Designing a nanobody against a CarD-like protein

The surface this nanobody covers combines helix, loop and a little strand, and is rich in charged side chains. It belongs to a CarD-like/TRCF RNAP-interacting domain-containing protein from Eubacteriales. All structures and binding outcomes here are computer predictions, and none has been measured.

Target sequence: MSKIKAGDIVGRKSHECDLYFKVMDIRTGEDGSDMAMLKGIDHRLIVFCPLDDLVKIRGTDIEAYWQEVFTRNIKQVKKIIERQEHEHAGNIARALGKINEKHD

Starting nanobody: EVQLVESGGGLVQAGGSLRLSCAASGSTSGIGLMRWYRQAPGKQRELVASIRGFTVTIYVDSVKGRFTISRDNAENTLYLQMNSLKPEDTAVYYCWDRDSDDYDVHYWGQGTQVTVSS

Predicted structure:
Amino acid sequence: MSKIKAGDIVGRKSHECDLYFKVMDIRTGEDGSDMAMLKGIDHRLIVFCPLDDLVKIRGTDIEAYWQEVFTRNIKQVKKIIERQEHEHAGNIARALGKINEKHD
Amino acid sequence: EVQLVESGGGLVQAGGSLRLSCAASGSTSGIGLMRWYRQAPGKQRELVASIRGFTVTIYVDSVKGRFTISRDNAENTLYLQMNSLKPEDTAVYYCWDRDSDDYDVHYWGQGTQVTVSS
């Protein structure tokens, strides 16, 4: 049984391990509980979290997470290309109104 | 587009076991967040278990130790092994999948009935 320590990759149980973080530091909080400073491994996010809320993530689940991130990034690039092609087609055809009613 | 189809429900005596399956079609890598929910008559739908990746699992306290959520790497299939079933586990069980590319998008199955007789 290994305790969570600096350098470990973890998820937060209270958030269903939705994001994975690297443990950057562990400190005793004001109430005597151990707290971790976490840095997102694929996002610019720093959070402070009790050790009780953390689950250590194993290598195979880390690899699966990166595959998910990679797949999502490719699909976002495809969406950008499709929007550019649609915008060009709209400009040429001069169809009804402007295509500016979509939310972000 | 992802479609989810549950199977494996049925009538079982208290203390018995069932294994639910959820086949995902049109799915991508299938390694994001998936859940099982249940809804008893007259009650709201409630979380039963969730899994992220292959081993990161969370269970509601009432099923902890009796139910096991798992995922098949090759078949894009989510499972719920239900042991030591009780009459209060009687419900329609639903598979839930969050799109791994767009977290605002999620999918529900149509559900499978589980009935536990005393």
């Amino acid at each position: 049984m290994s305790k969570i320590k600096a350098g470990d990759i973890v998820g937060r149980k209270s958030h269903e391990c939705d994001l994975y973080f690297k443990v950057m530091d562990i400190r005793t909080g004001e109430d005597g509980s151990d707290m971790a400073m976490l840095k997102g491994i694929d996002h610019r996010l720093i959070v402070f979290c009790p050790l009780d809320d953390l689950v250590k993530i194993r290598g195979t689940d880390i690899e699966a997470y990166w595959q998910e991130v990679f797949t999502r990034n490719i699909k976002q690039v495809k969406k950008i290309i499709e929007r550019q092609e649609h915008e060009h087609a709209g400009n040429i055809a001069r169809a009804l109104g402007k295509i500016n009613e979509k939310h972000d | 587009e992802v479609q989810l189809v549950e199977s494996g429900g049925g009538l079982v005596q208290a203390g018995g076991s069932l294994r639910l399956s959820c086949a995902a079609s049109g799915s991508t890598s299938g390694i994001g967040l998936m859940r099982w929910y249940r809804q008893a008559p007259g009650k709201q739908r409630e979380l039963v278990a969730s899994i992220r990746g292959f081993t990161v699992t969370i269970y509601v306290d009432s099923v902890k130790g009796r139910f096991t959520i798992s995922r098949d790497n090759a078949e894009n299939t989510l499972y719920l092994q239900m042991n030591s079933l009780k009459p209060e586990d009687t419900a329609v069980y639903y598979c839930w999948d969050r799109d791994s590319d767009d977290y605002d998008v999620h999918y529900w199955g149509q559900g499978t009935q589980v009935t536990v007789s005393s």

Residues are numbered sequentially along each chain, without an antibody numbering scheme. Every replacement is in the nanobody, and each mutant is made from and compared with the working design, the best so far. The model cannot place the starting nanobody on the target with confidence.

1. What happens with F54W+D104S, in CDR2 and CDR3? Predicted binding is improved, and this mutant becomes the working design. The nanobody now has a defined pose, in which Trp54 rests against the target's Thr60 and hydrogen-bonds through backbone to its Asp61. Ser104 makes no lasting contact. The larger ring may help, as may shedding a negative charge, but the effects cannot be separated.

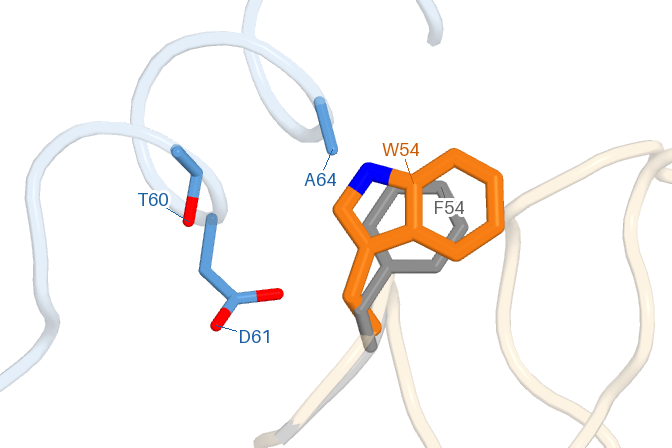
F54W beside the target's Thr60, Asp61 and Ala64, with the old side chain gray, the new one orange and target residues blue. These views use one predicted model apiece and draw its polar contacts as dashes; the description keeps to bonds found in a majority of the models.

2. How does G32E fare in CDR1? It brings a large predicted loss. Gly32 only grazes the target's Glu68, and with glutamate in its place there is no reliable pose. Repulsion between two neighboring carboxylates is a plausible cause.

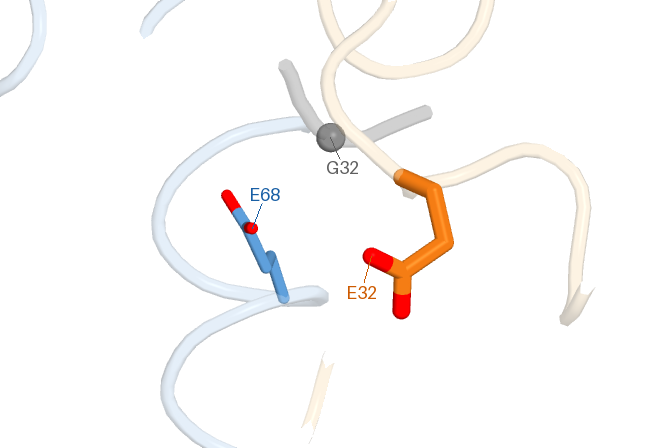
G32E near the target's Glu68.

3. Back in CDR2, what does W54D do? The mutant scores below the working design, and its placement becomes uncertain. Aspartate lacks the broad ring that lay against the target's Thr60 and would bring negative charge close to its Asp61. Either could explain the result.

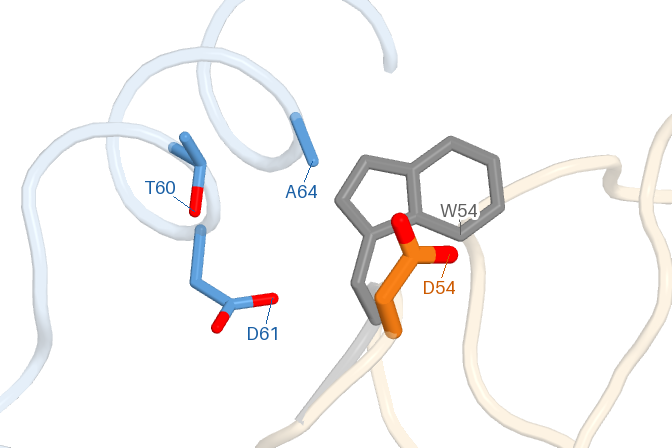
W54D laid onto the earlier design's pose, with the target's Thr60, Asp61 and Ala64.

4. What follows from R98F in CDR3? Predicted binding is reduced. Arg98 forms a salt bridge with the target's Glu68, whereas Phe98 finds no steady partner. Two other hydrogen bonds also disappear, from the nanobody's Arg52 to the backbone of the target's Cys17 and from its Tyr103 to Glu68. The salt bridge may therefore help hold neighboring contacts in place.

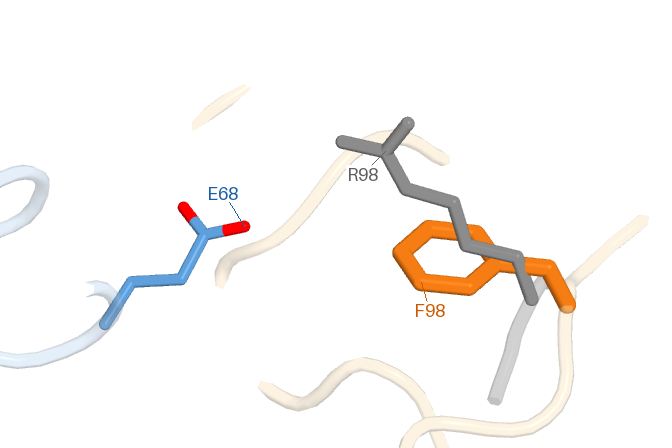
R98F beside the target's Glu68.

5. How does the CDR1 pair I31F+G32L compare? It gives a predicted loss. In the working design, Ile31 sits against the target's Ala64 and Gln67, with Gly32 at the fringe of Glu68, but the mutant has no dependable pose. A rigid ring may fit poorly at 31, or leucine may be unsuited to a charged neighbor.

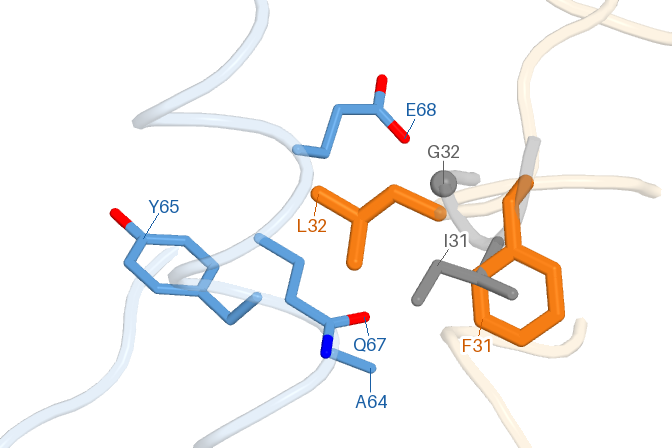
I31F+G32L with the target's Ala64, Tyr65, Gln67 and Glu68.

6. What about T55Y+S100Q, in CDR2 and CDR3? Predicted binding is reduced. Thr55 holds the target's Asp61 through both backbone and side-chain hydrogen bonds, and Ser100 hydrogen-bonds to its Lys75. The model cannot settle the mutant on the target. Both new side chains are polar but longer, so they may overshoot the partners that short hydroxyl groups reach.

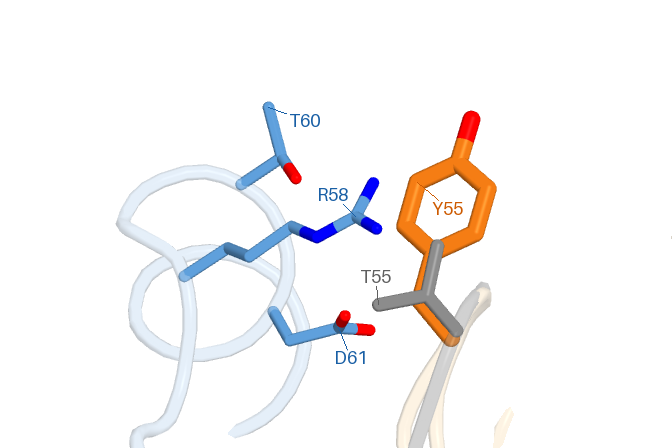
T55Y with the target's Arg58, Thr60 and Asp61.

7. At the same positions, what comes of T55S+S100T? This mutant scores below the working design. Ser55 keeps both hydrogen bonds to the target's Asp61, while Thr100 leans on Glu68 and gives up the bond to Lys75. That missing bond is the more visible explanation, although removing a methyl group at 55 could matter too.

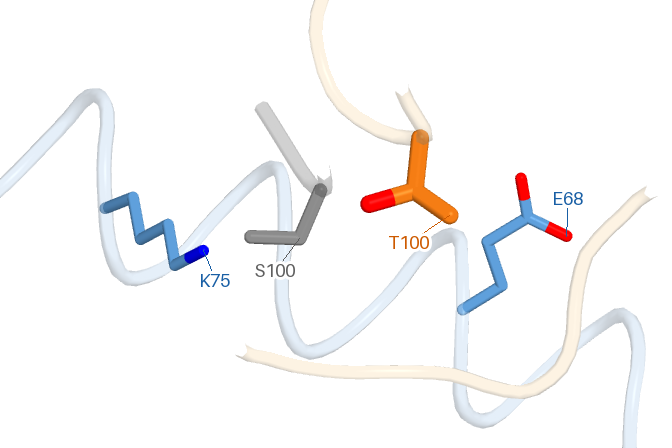
S100T with the target's Glu68 and Lys75.

8. Within CDR2, how does W54L+V56P do? The result is a predicted loss, with no trustworthy pose. Trp54 lay against the target's Thr60, and Val56 nestled among its Cys17, Ile57 and Asp61. Leucine offers less surface than tryptophan, while proline restricts the backbone and removes an amide hydrogen. Either might disturb a loop that binds partly through backbone.

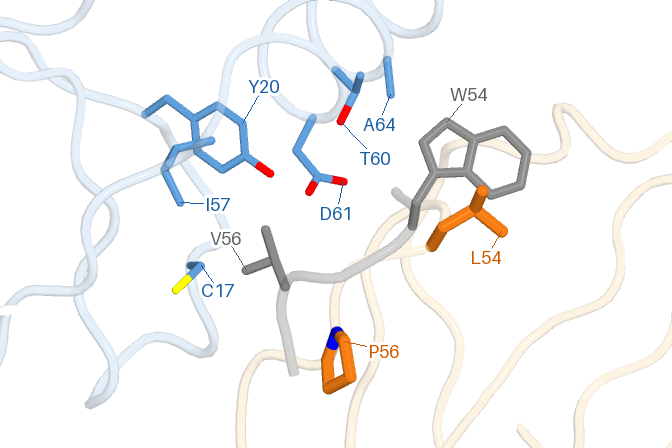
W54L+V56P laid onto the earlier design's pose, with the target's Cys17, Tyr20, Ile57, Thr60, Asp61 and Ala64.

9. What does V56T do alone? Predicted binding is reduced, and the pose becomes uncertain. Threonine has nearly the shape of valine, with a hydroxyl in place of one methyl group. This close comparison suggests that the patch formed by the target's Cys17 and Ile57 prefers a nonpolar partner.

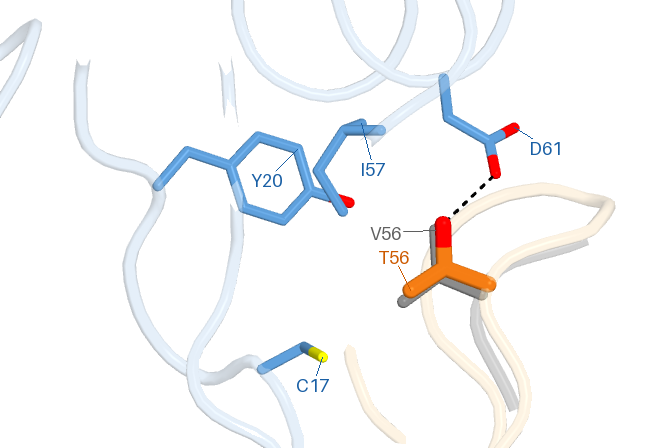
V56T with the target's Cys17, Tyr20, Ile57 and Asp61.

10. Where does G32H+I58K, in CDR1 and CDR2, land? It scores far below the working design and cannot be placed reliably. Ile58 lies against the target's Lys13 and Glu16, so a lysine there could be repelled by the first even while attracted to the second. Histidine replaces a glycine that hardly met the target's Glu68, and its share of the loss is unknown.

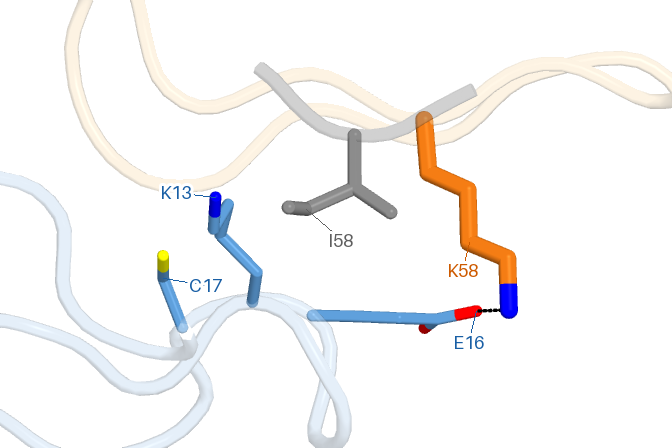
I58K with the target's Lys13, Glu16 and Cys17.

11. What is the effect of G53N in CDR2? Predicted binding is sharply reduced, and no convincing pose remains. Gly53 only brushes the target's Asp61 and Ala64, yet a light contact need not mean spare room. Glycine may let the loop approach the helix closely, or allow a turn that other residues make less easily.

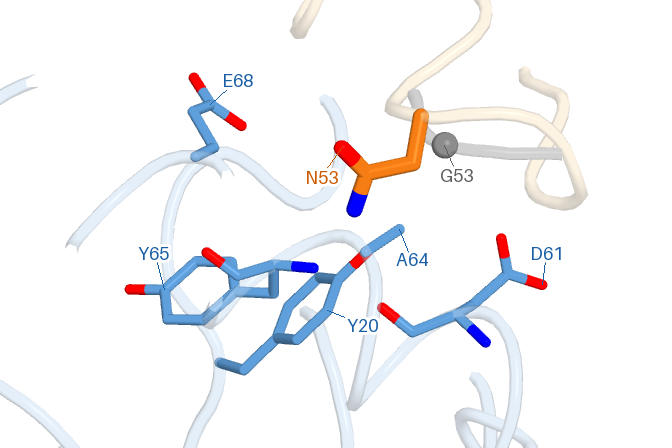
G53N laid onto the earlier design's pose, with the target's Tyr20, Asp61, Ala64, Tyr65 and Glu68.

12. How is W54Y+V56N received in the same loop? The predicted loss is large, and the model finds no secure placement. Tyrosine offers the target's Thr60 a smaller ring than tryptophan does, and asparagine puts a polar amide where valine met Cys17 and Ile57. This agrees with the nonpolar preference inferred at 56, though tyrosine may contribute.

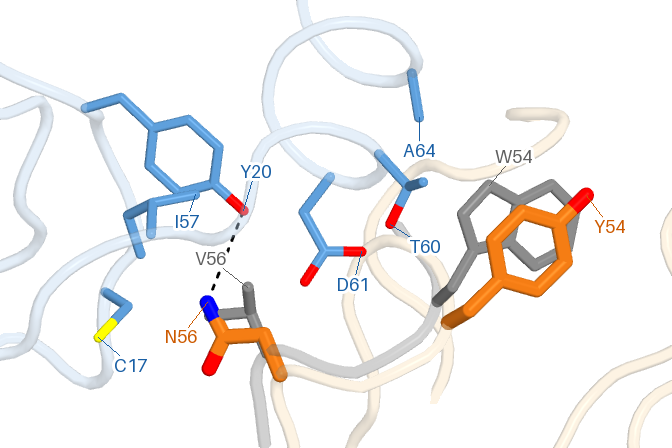
W54Y+V56N with the target's Cys17, Tyr20, Ile57, Thr60, Asp61 and Ala64.

13. What happens with R52Y+T55K, also in CDR2? The mutant scores far below the working design, without a dependable pose. Arg52 ties together the target's loop and helix: it hydrogen-bonds to the backbone of Cys17 and Asp18, lies against Asp18 and Tyr65, and forms a salt bridge with Glu68. Tyrosine is unlikely to reproduce that network. Lysine at 55 also removes the short hydroxyl that reached the target's Asp61.

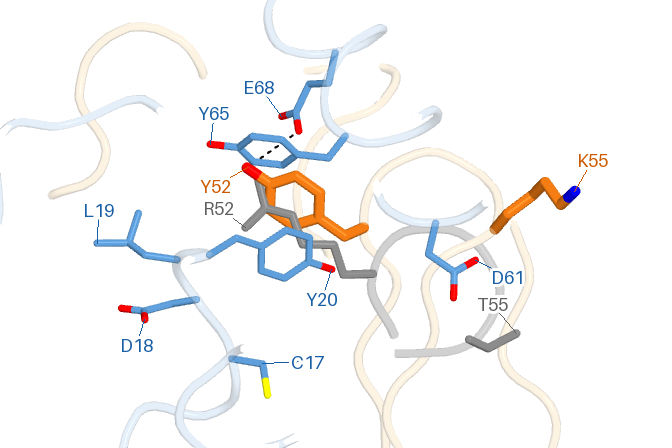
R52Y+T55K with the target's Cys17, Asp18, Leu19, Tyr20, Asp61, Tyr65 and Glu68.

14. And G53D+R98K, in CDR2 and CDR3? Predicted binding is greatly reduced, and the pose is no longer well defined. Aspartate adds bulk and negative charge where Gly53 skimmed the target's Asp61 and Ala64. Lysine keeps the charge that Arg98 offered Glu68, but with shorter reach. The earlier result with asparagine makes position 53 the likelier cause, without clearing Lys98.

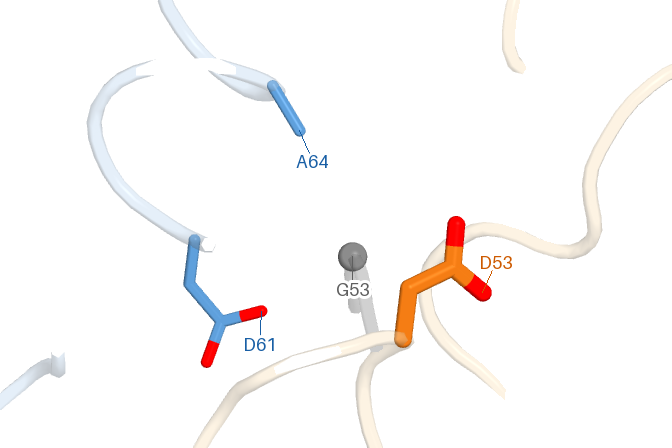
G53D with the target's Asp61 and Ala64.

15. What does R35I do at the end of CDR1? Predicted binding is improved, and the replacement joins the working design. Arg35 formed a salt bridge with the target's Glu16, which Ile35 scarcely reaches. The nanobody's Ser50 loses its hydrogen bond to Glu16 and Ile58 loses contact with it, while Leu33 now meets the target's Asp18. These contacts do not readily explain the gain, though a shorter side chain may let the surfaces settle differently.

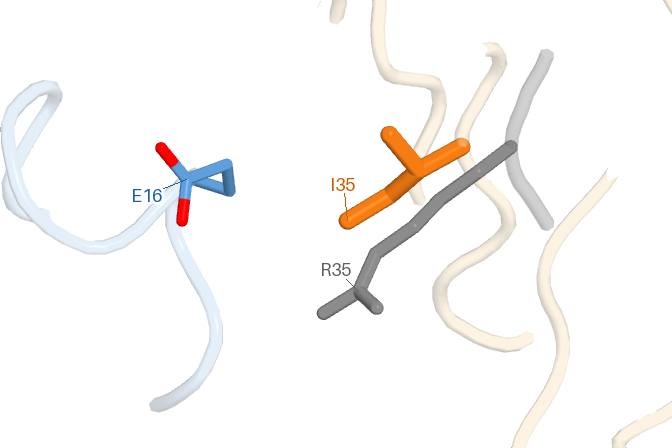
R35I beside the target's Glu16.

16. How does G32R+D101V, in CDR1 and CDR3, fare? It brings a predicted gain, and both replacements are kept. Asp101 touched the target's Lys75 and formed a salt bridge with Lys79. Val101 instead lies against Lys75 and Gln76 and makes a backbone hydrogen bond to Arg72, while the nanobody's Ser100 now also presses against Lys75. Arg32 only skims the target's Glu68, as glycine did. The new contacts point toward valine, but arginine's charge may help, and neither was tried alone. Bulk by itself seems not to explain the earlier losses involving position 32.

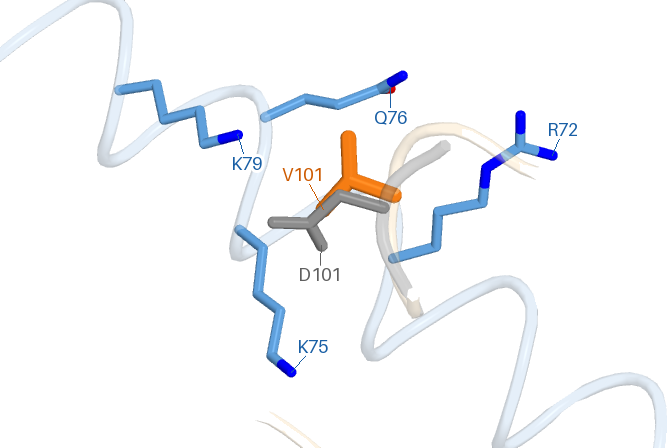
D101V with the target's Arg72, Lys75, Gln76 and Lys79.

The best design overall carries G32R+R35I+F54W+D101V+D104S. It scores far above the starting nanobody, although its predicted interface is only moderately confident.

Final nanobody: EVQLVESGGGLVQAGGSLRLSCAASGSTSGIRLMIWYRQAPGKQRELVASIRGWTVTIYVDSVKGRFTISRDNAENTLYLQMNSLKPEDTAVYYCWDRDSVDYSVHYWGQGTQVTVSS

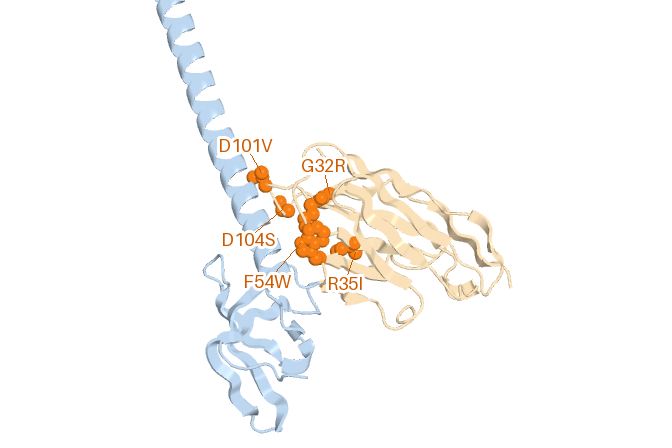
The final complex, with the target pale blue, the nanobody pale orange and side chains that differ from the start shown as orange spheres.

What does this target want from a binder? The predictions favor an interface centered on CDR2. Arg52 links the target's Cys17–Asp18 backbone to Glu68, position 53 stays glycine, a short hydroxyl side chain at 55 meets Asp61, and nonpolar Val56 covers Cys17 and Ile57. Tryptophan is the preferred residue of those tried at 54, though only its backbone bond to Asp61 persists in the final model.

Along the target's helical face, the predictions favor the nanobody's Ile31 against Ala64, Ser100 bonded to Lys75, Val101 against Lys75 and Gln76, and Tyr103 bonded to Glu68. Arginine is also favored at 98, although its salt bridge is absent from the final model. On the target's loop, the nanobody's Leu33, Leu47 and Ser50 surround Glu16, and Ile58 meets Lys13.

The predictions argue against acidic residues at 32 and 54, a side chain at 53, and polar groups at 56. They give no reason to keep every salt bridge, since both later gains come with a branched nonpolar residue taking the place of one.